# Designing a minibinder for fungal Peroxin-7

The target is Peroxin-7 from fungi, possibly a single domain of it.

Target sequence: MLRFHTAGYNGYSVEFSSFFEGKLACAAASNFGIVGNGRLFVLNIHPQGLAVERIYDTQDGLFDCAWSEINENQLVTSSGDGTIKLWDLTLADYPIRNWAEHTREVFCVHWNLVKKDTFITGSWDQTIKIVIFLLTFSYLY

Starting binder sequence: GRTENATPTVVVPQASDDGNQIDEIAIYVFPNDDDPDKADVVFVNLRTGKSETKTAPKDKVERPVAHLKALAR

Predicted structure:
């Protein structure tokens, strides 16, 4: 059994890469998502264990993550501050894009497996939203 | 302290810092004495007695706490 300890953080979501065997992400929040920082772990699976490829720190907890279906180095995270952030593993250690589309915690995010230039978000503001990279719109669910 | 005679808002399990056992964390929510729009959230590890207090806006605390209470049922 392979195990990775997210010390100081509560894991909220784990997702395997859409492109690479043996790569996964974990979206995490400190203090049960009530107060404090978040962290995104990007891990590689090896026979002997899980190794850290990248760690990204955020001001607010991260509740979900989803790998891009069009760029092997990119994923999004959903945050308790109402934002979705785009991360690129080959670039700087900060998000390369930010969507401030919700007024409450964004609890889930899923990348569209068919129309791969979109992803959907769900929030405790009682909305779901479909994000298109060139255009953003929302539906009240 | 404030937790001595209070009932925790919720008690949740958490892996210990070294990952080798499951602790119980009692979570208390108190009004902040200095700012009425803030709450103090106290986390007490019931195995070790270690405590930590974090202050945050009430509206950011209430939803996650309600969620944890629902999960604990």

Every structure and binding effect here is a computed prediction, not a measurement.

## Variant 1

Up, down, or flat: predicted binding after N20V/L68Q?

Result: Down. The binder's helical Leu68 rests against target Phe32 and Ile34, while its Asn20 has no stable contact. Polar glutamine plausibly suits that greasy patch poorly, but the variant cannot be docked reliably, and neither swap is tested alone.

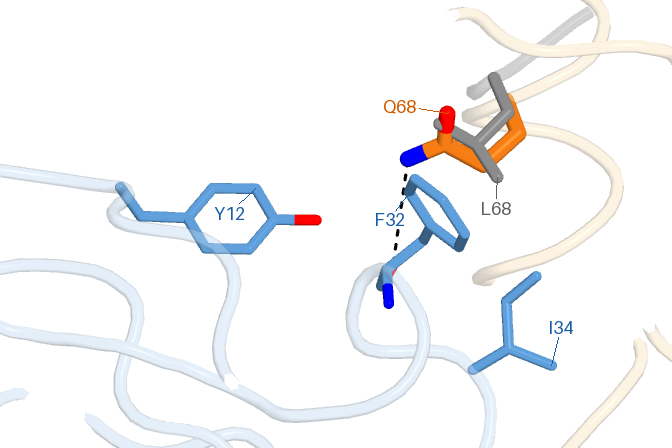
L68Q near target Tyr12, Phe32 and Ile34, with the old side chain gray, the new one orange and target residues blue. Throughout, dashed lines are the polar contacts of just the one model drawn; the text goes by what most predictions agree on, which may be fewer bonds.

## Variant 2

Judge the P64A variant: does predicted binding drop?

Result: No, it climbs. The binder's Pro64 touches target Gly33 and Ile34. Alanine keeps only Ile34, but binder Lys60 gains a hydrogen bond to the target's Gly80 backbone. Proline lacks a backbone NH, so removing it may let the helix settle better. This becomes the best design so far.

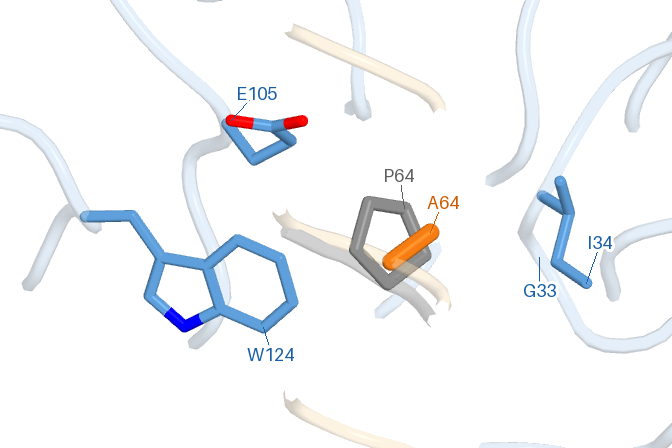
P64A with target Gly33, Ile34, Glu105 and Trp124.

## Variant 3

How does V12P change modelled binding?

Result: It erodes binding severely. The binder's Val12, in the first strand, leans on target Phe32. Proline loses that contact, and neighboring Val11 takes it up. Valine favors strands and proline disrupts them, so the strand probably shifts.

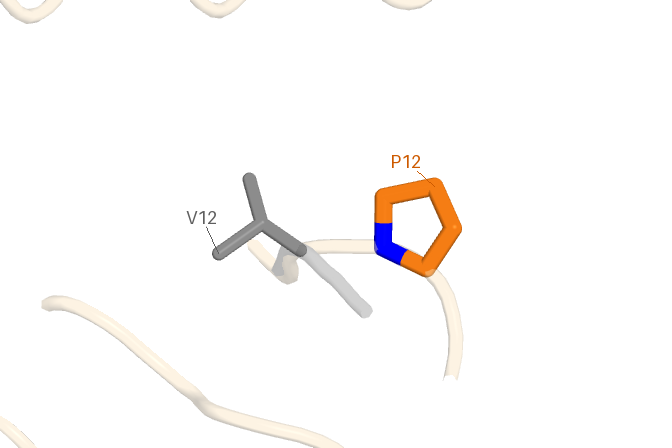
V12P, with the old binder superimposed on the new pose.

## Variant 4

Does T55W raise, lower, or preserve predicted binding?

Result: It lowers it. At binder position 55, in the fourth strand, both threonine and tryptophan only graze target Val35. Binder Lys54 gains a contact with target Asn31, but the big ring finds no partner. The contacts do not explain the decline.

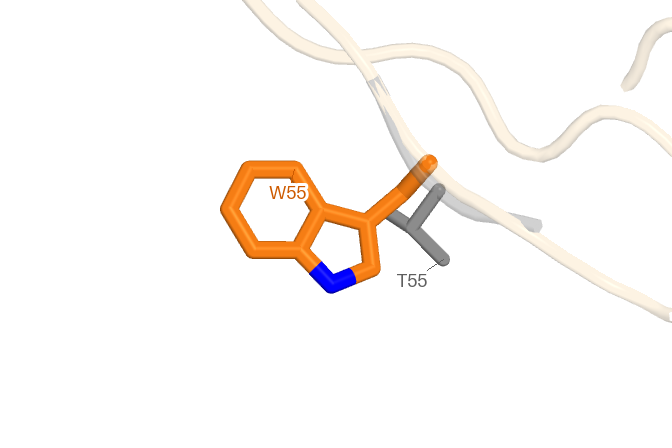
Close-up of T55W.

## Variant 5

Could V12P/H67R boost the binder's predicted affinity?

Result: No, it likely reduces it. Binder Pro12 again cedes target Phe32 to Val11. In the helix, Arg67 lies against target Phe107 and Trp124, as histidine does. The drop is smaller than with V12P alone, hinting that arginine, which can stack on aromatic rings, offsets some of the loss.

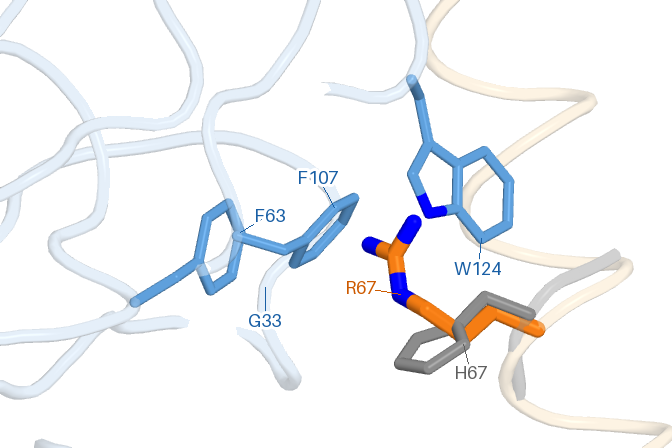
H67R with target Gly33, Phe63, Phe107 and Trp124.

## Variant 6

Is the V12A/A64P variant predicted to bind more strongly?

Result: No, it appears to bind far more weakly. Binder Ala12 still touches target Phe32 and Pro64 still touches Ile34, but binder His67 loses target Phe107. Restoring proline undoes the helpful swap of variant 2, and the smaller side chain at 12 may add to the cost.

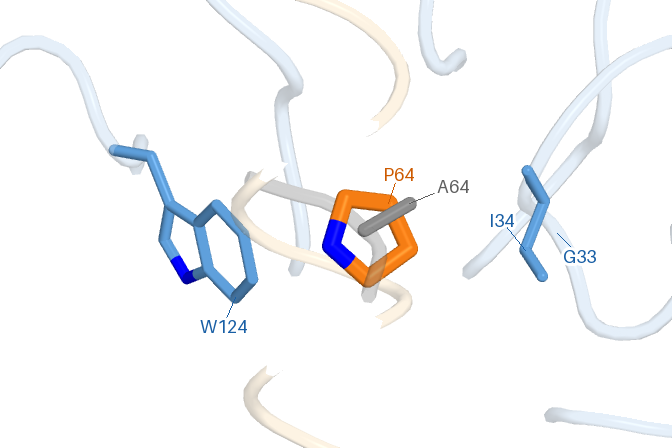
A64P with target Gly33, Ile34 and Trp124.

## Variant 7

Up, down, or flat: computed binding after S16Q/L68I?

Result: Down. Binder Ile68 keeps target Ile34 but loses Phe32. In the binder's loop, Gln16 brushes target His5 as lightly as serine does, while Asp17 gains contact with it. Leucine's shape may fit the hydrophobic patch better, though the two swaps cannot be separated.

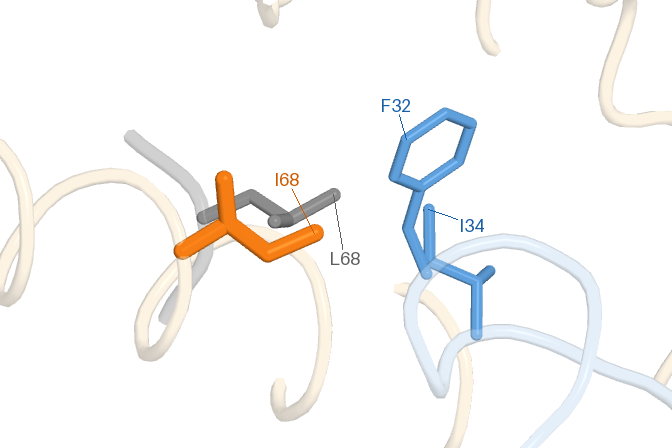
L68I with target Phe32 and Ile34.

## Variant 8

Judge the H67Y variant: does modelled binding drop?

Result: No, it holds steady. Tyrosine at binder position 67 meets target Phe107 and Trp124 just as histidine does, so this aromatic surface seems to accept either ring. The best design so far keeps histidine.

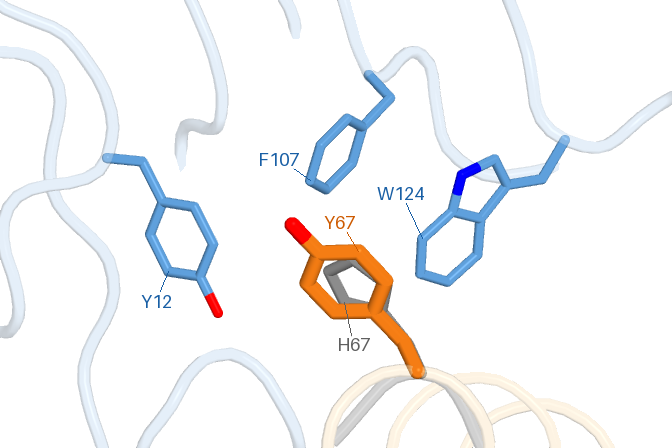
H67Y with target Tyr12, Phe107 and Trp124.

## Variant 9

How does S16L/F43Y change predicted binding?

Result: It erodes binding sharply. The binder's Phe43, in the third strand, contacts target Asn31, Phe32, Ile34 and Val35. Tyrosine hydrogen-bonds to the Asn31 backbone but loses Ile34. Binder Leu16, through its backbone, and Asp17 gain hydrogen bonds to target His5. The added hydroxyl may disturb the nonpolar packing, although S16L could share the blame.

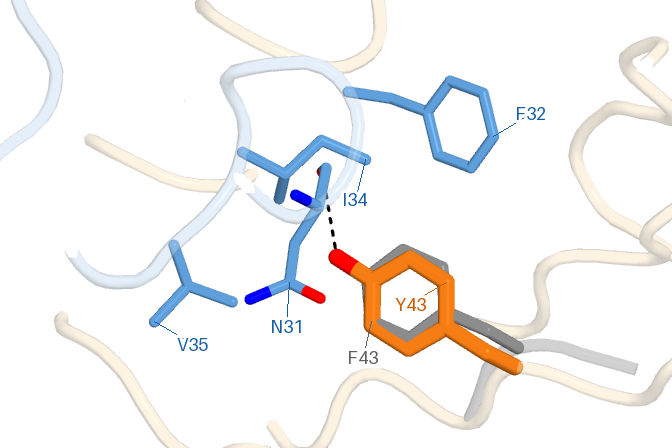
F43Y with target Asn31, Phe32, Ile34 and Val35.

## Variant 10

Does I27L raise, lower, or preserve computed binding?

Result: It lowers it. The binder's Ile27, in the second strand, sits against target Phe32 and Ile34, which leucine scarcely reaches. Binder Phe43 also loses target Val35, and Lys60 its bond to Gly80. New hydrogen bonds from binder Gln14 and Gly19 to target Asn10 and Arg3 apparently cannot make up for the looser fit.

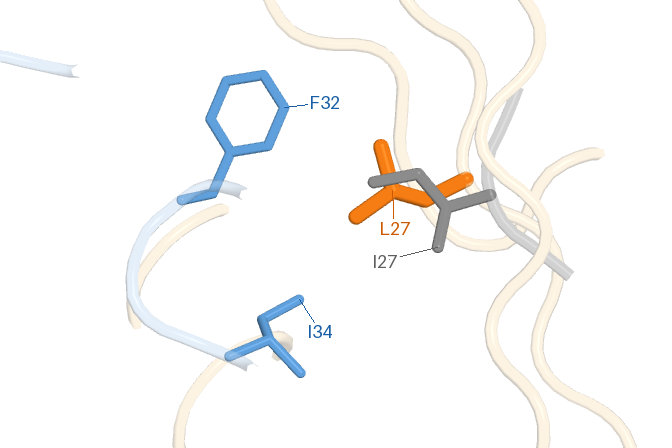
I27L with target Phe32 and Ile34.

## Variant 11

Could R63V boost the binder's modelled affinity?

Result: No, it likely reduces it greatly. The binder's helical Arg63 forms a salt bridge with target Glu105 and lies along Arg104 and Trp124. Valine avoids the like charge of Arg104 and touches Glu105, Phe107 and Trp124, but forfeits the bridge. Binder Lys60 also loses its bond to target Gly80. The charge pair seems worth more than the added packing.

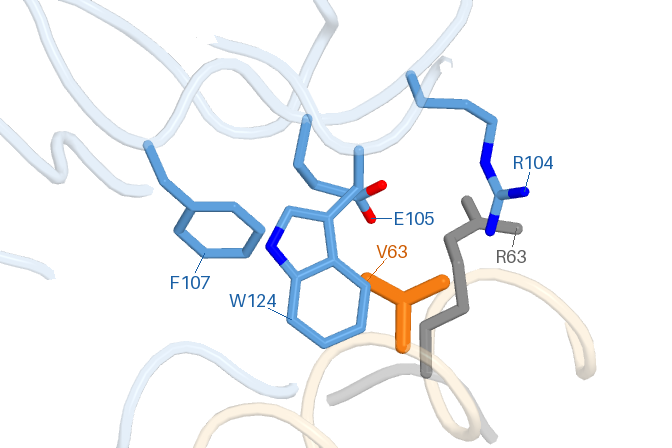
R63V with target Arg104, Glu105, Phe107 and Trp124.

## Variant 12

Is the A56S variant predicted to bind more strongly?

Result: No, it appears to bind more weakly. Alanine and serine at binder position 56, in the fourth strand, both touch target Val35. The contacts offer no explanation, but a hydroxyl beside a nonpolar side chain may be costly to strip of water.

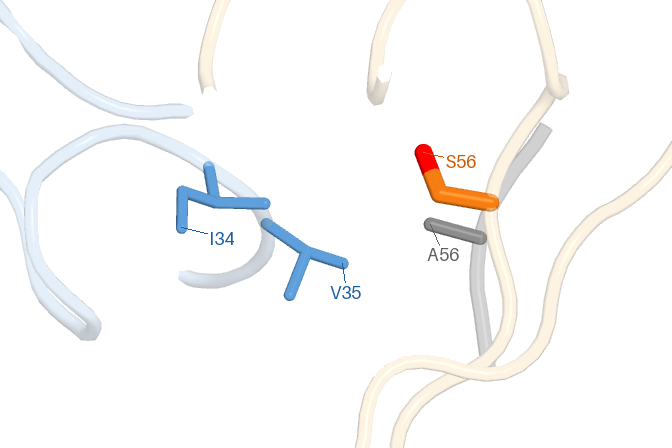
A56S with target Ile34 and Val35.

## Variant 13

Up, down, or flat: predicted binding after P13R/A64R?

Result: Up. Where binder Ala64 touches only target Ile34, arginine forms salt bridges with target Asp60 and Glu105 and hydrogen bonds to the Gly33 and Gly80 backbones. It also nestles against Gly33, Ile34, Phe63, Glu105 and Trp124, while binder Lys60 gives up its Gly80 bond.

Binder Pro13 only skims target Phe32, and Arg13 has no lasting contact. Arg64 is thus the likelier source of the gain, though removing a strand proline could also help. Both swaps enter the best design so far.

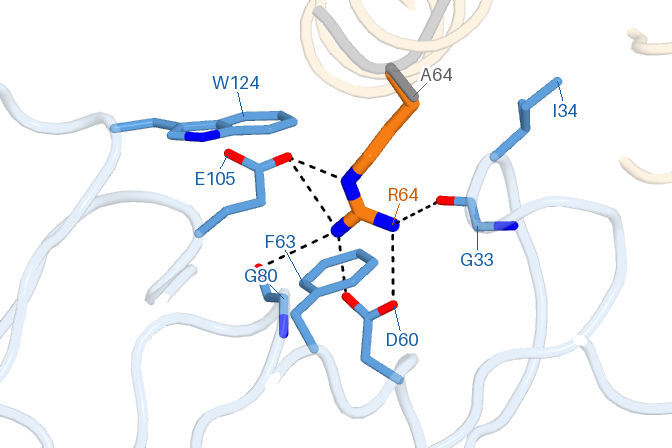
A64R with target Gly33, Ile34, Asp60, Phe63, Gly80, Glu105 and Trp124.

## Variant 14

Judge the K50E variant: does computed binding drop?

Result: No, it holds steady. Neither lysine nor glutamate at binder position 50, in the fourth strand, engages the target, which probably explains why reversing the charge matters so little. The swap is not kept.

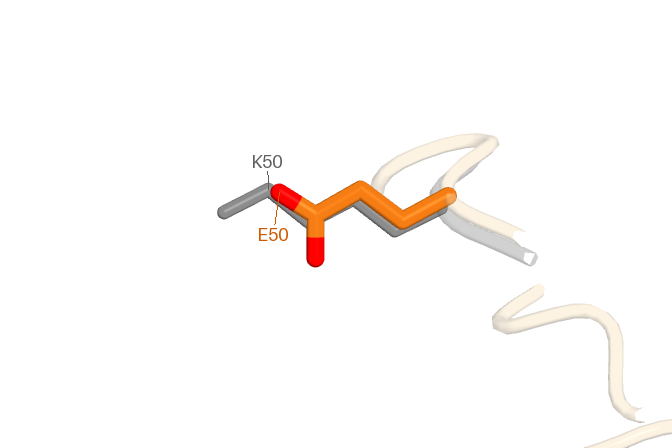
Close-up of K50E.

## Variant 15

How does Q14R/R63K change modelled binding?

Result: It erodes binding heavily. Binder Lys63 stays near target Arg104 and Trp124 but lacks the salt bridge to Glu105, and binder Arg64 loses its packing against target Gly33. In the first strand, Arg14 touches target Phe32 as glutamine does. Q14R may contribute, but the pattern echoes R63V: position 63 seems to need arginine's reach as well as its charge.

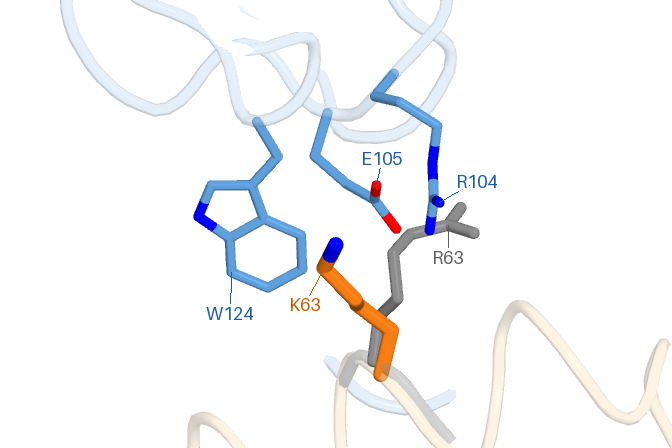
R63K with target Arg104, Glu105 and Trp124.

## Variant 16

Does T9V raise, lower, or preserve predicted binding?

Result: It preserves it. Threonine and valine are similarly shaped and both suit a strand, and at binder position 9 neither makes a stable target contact. The best design so far is unchanged.

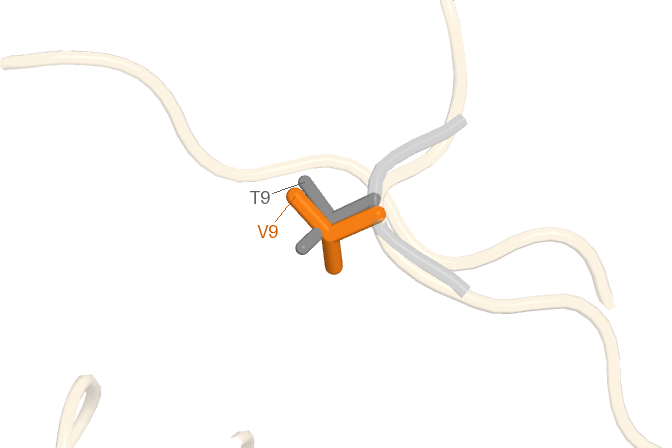
Close-up of T9V.

## Variant 17

Could T9V/K54G boost the binder's computed affinity?

Result: No, binding likely stays level. Binder Val9 again makes no contact. In the fourth strand, Lys54 rests on target Val35, which glycine hardly reaches. Binder Val41 picks up Val35 and Arg64 packs against Gly80, while Ala56 loses Val35 and Leu68 loses Ile34. Since T9V alone is neutral, the lysine side chain looks dispensable. Neither swap is kept.

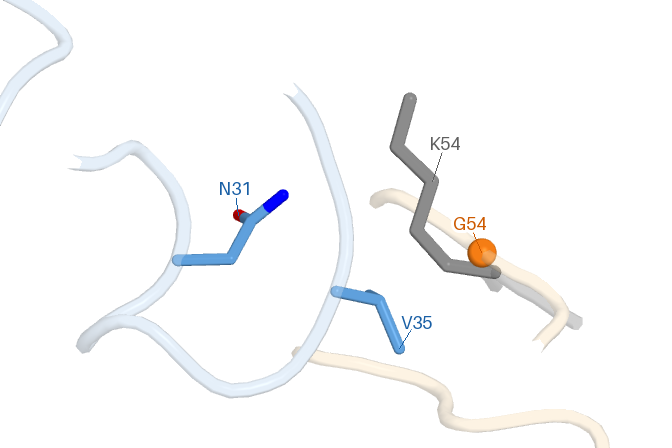
K54G with target Asn31 and Val35.

## The best design

Variant 13 is the best overall, carrying P13R/P64R relative to the start. It is predicted to bind far better than the starting design, and its interface is modelled with confidence.

Final binder sequence: GRTENATPTVVVRQASDDGNQIDEIAIYVFPNDDDPDKADVVFVNLRTGKSETKTAPKDKVERRVAHLKALAR

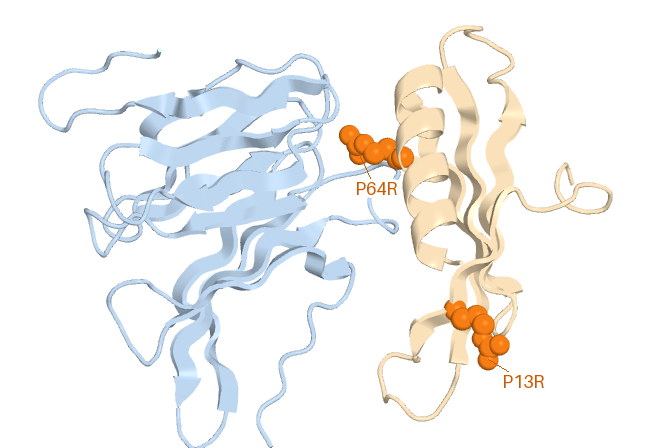
The final complex, with the target pale blue, the binder pale orange and side chains that differ from the start as orange spheres.

## What this target wants

The predictions favor closely fitted nonpolar side chains around the target loop bearing Phe32, Ile34 and Val35. The binder supplies Val12, Ile25, Ile27, Val41, Phe43, Ala56, Val65 and Leu68. Shape appears to matter, since even leucine for Ile27 weakens modelled binding.

They also favor positive charges on the binder's helix, facing target Asp60 and Glu105. Arg63 pairs with Glu105, Lys60 with Asp60, and Arg64 with both while also bonding to the target backbone. At binder position 67, histidine or tyrosine suits target Phe107 and Trp124. Binder positions 9, 50 and 54 tolerate the swaps tried.

The predictions argue against proline at binder positions 12 and 64, tryptophan at 55, serine at 56, and giving up arginine at 63. Tyrosine at 43 and glutamine or isoleucine at 68 also look unfavorable, though each is tested only alongside another swap.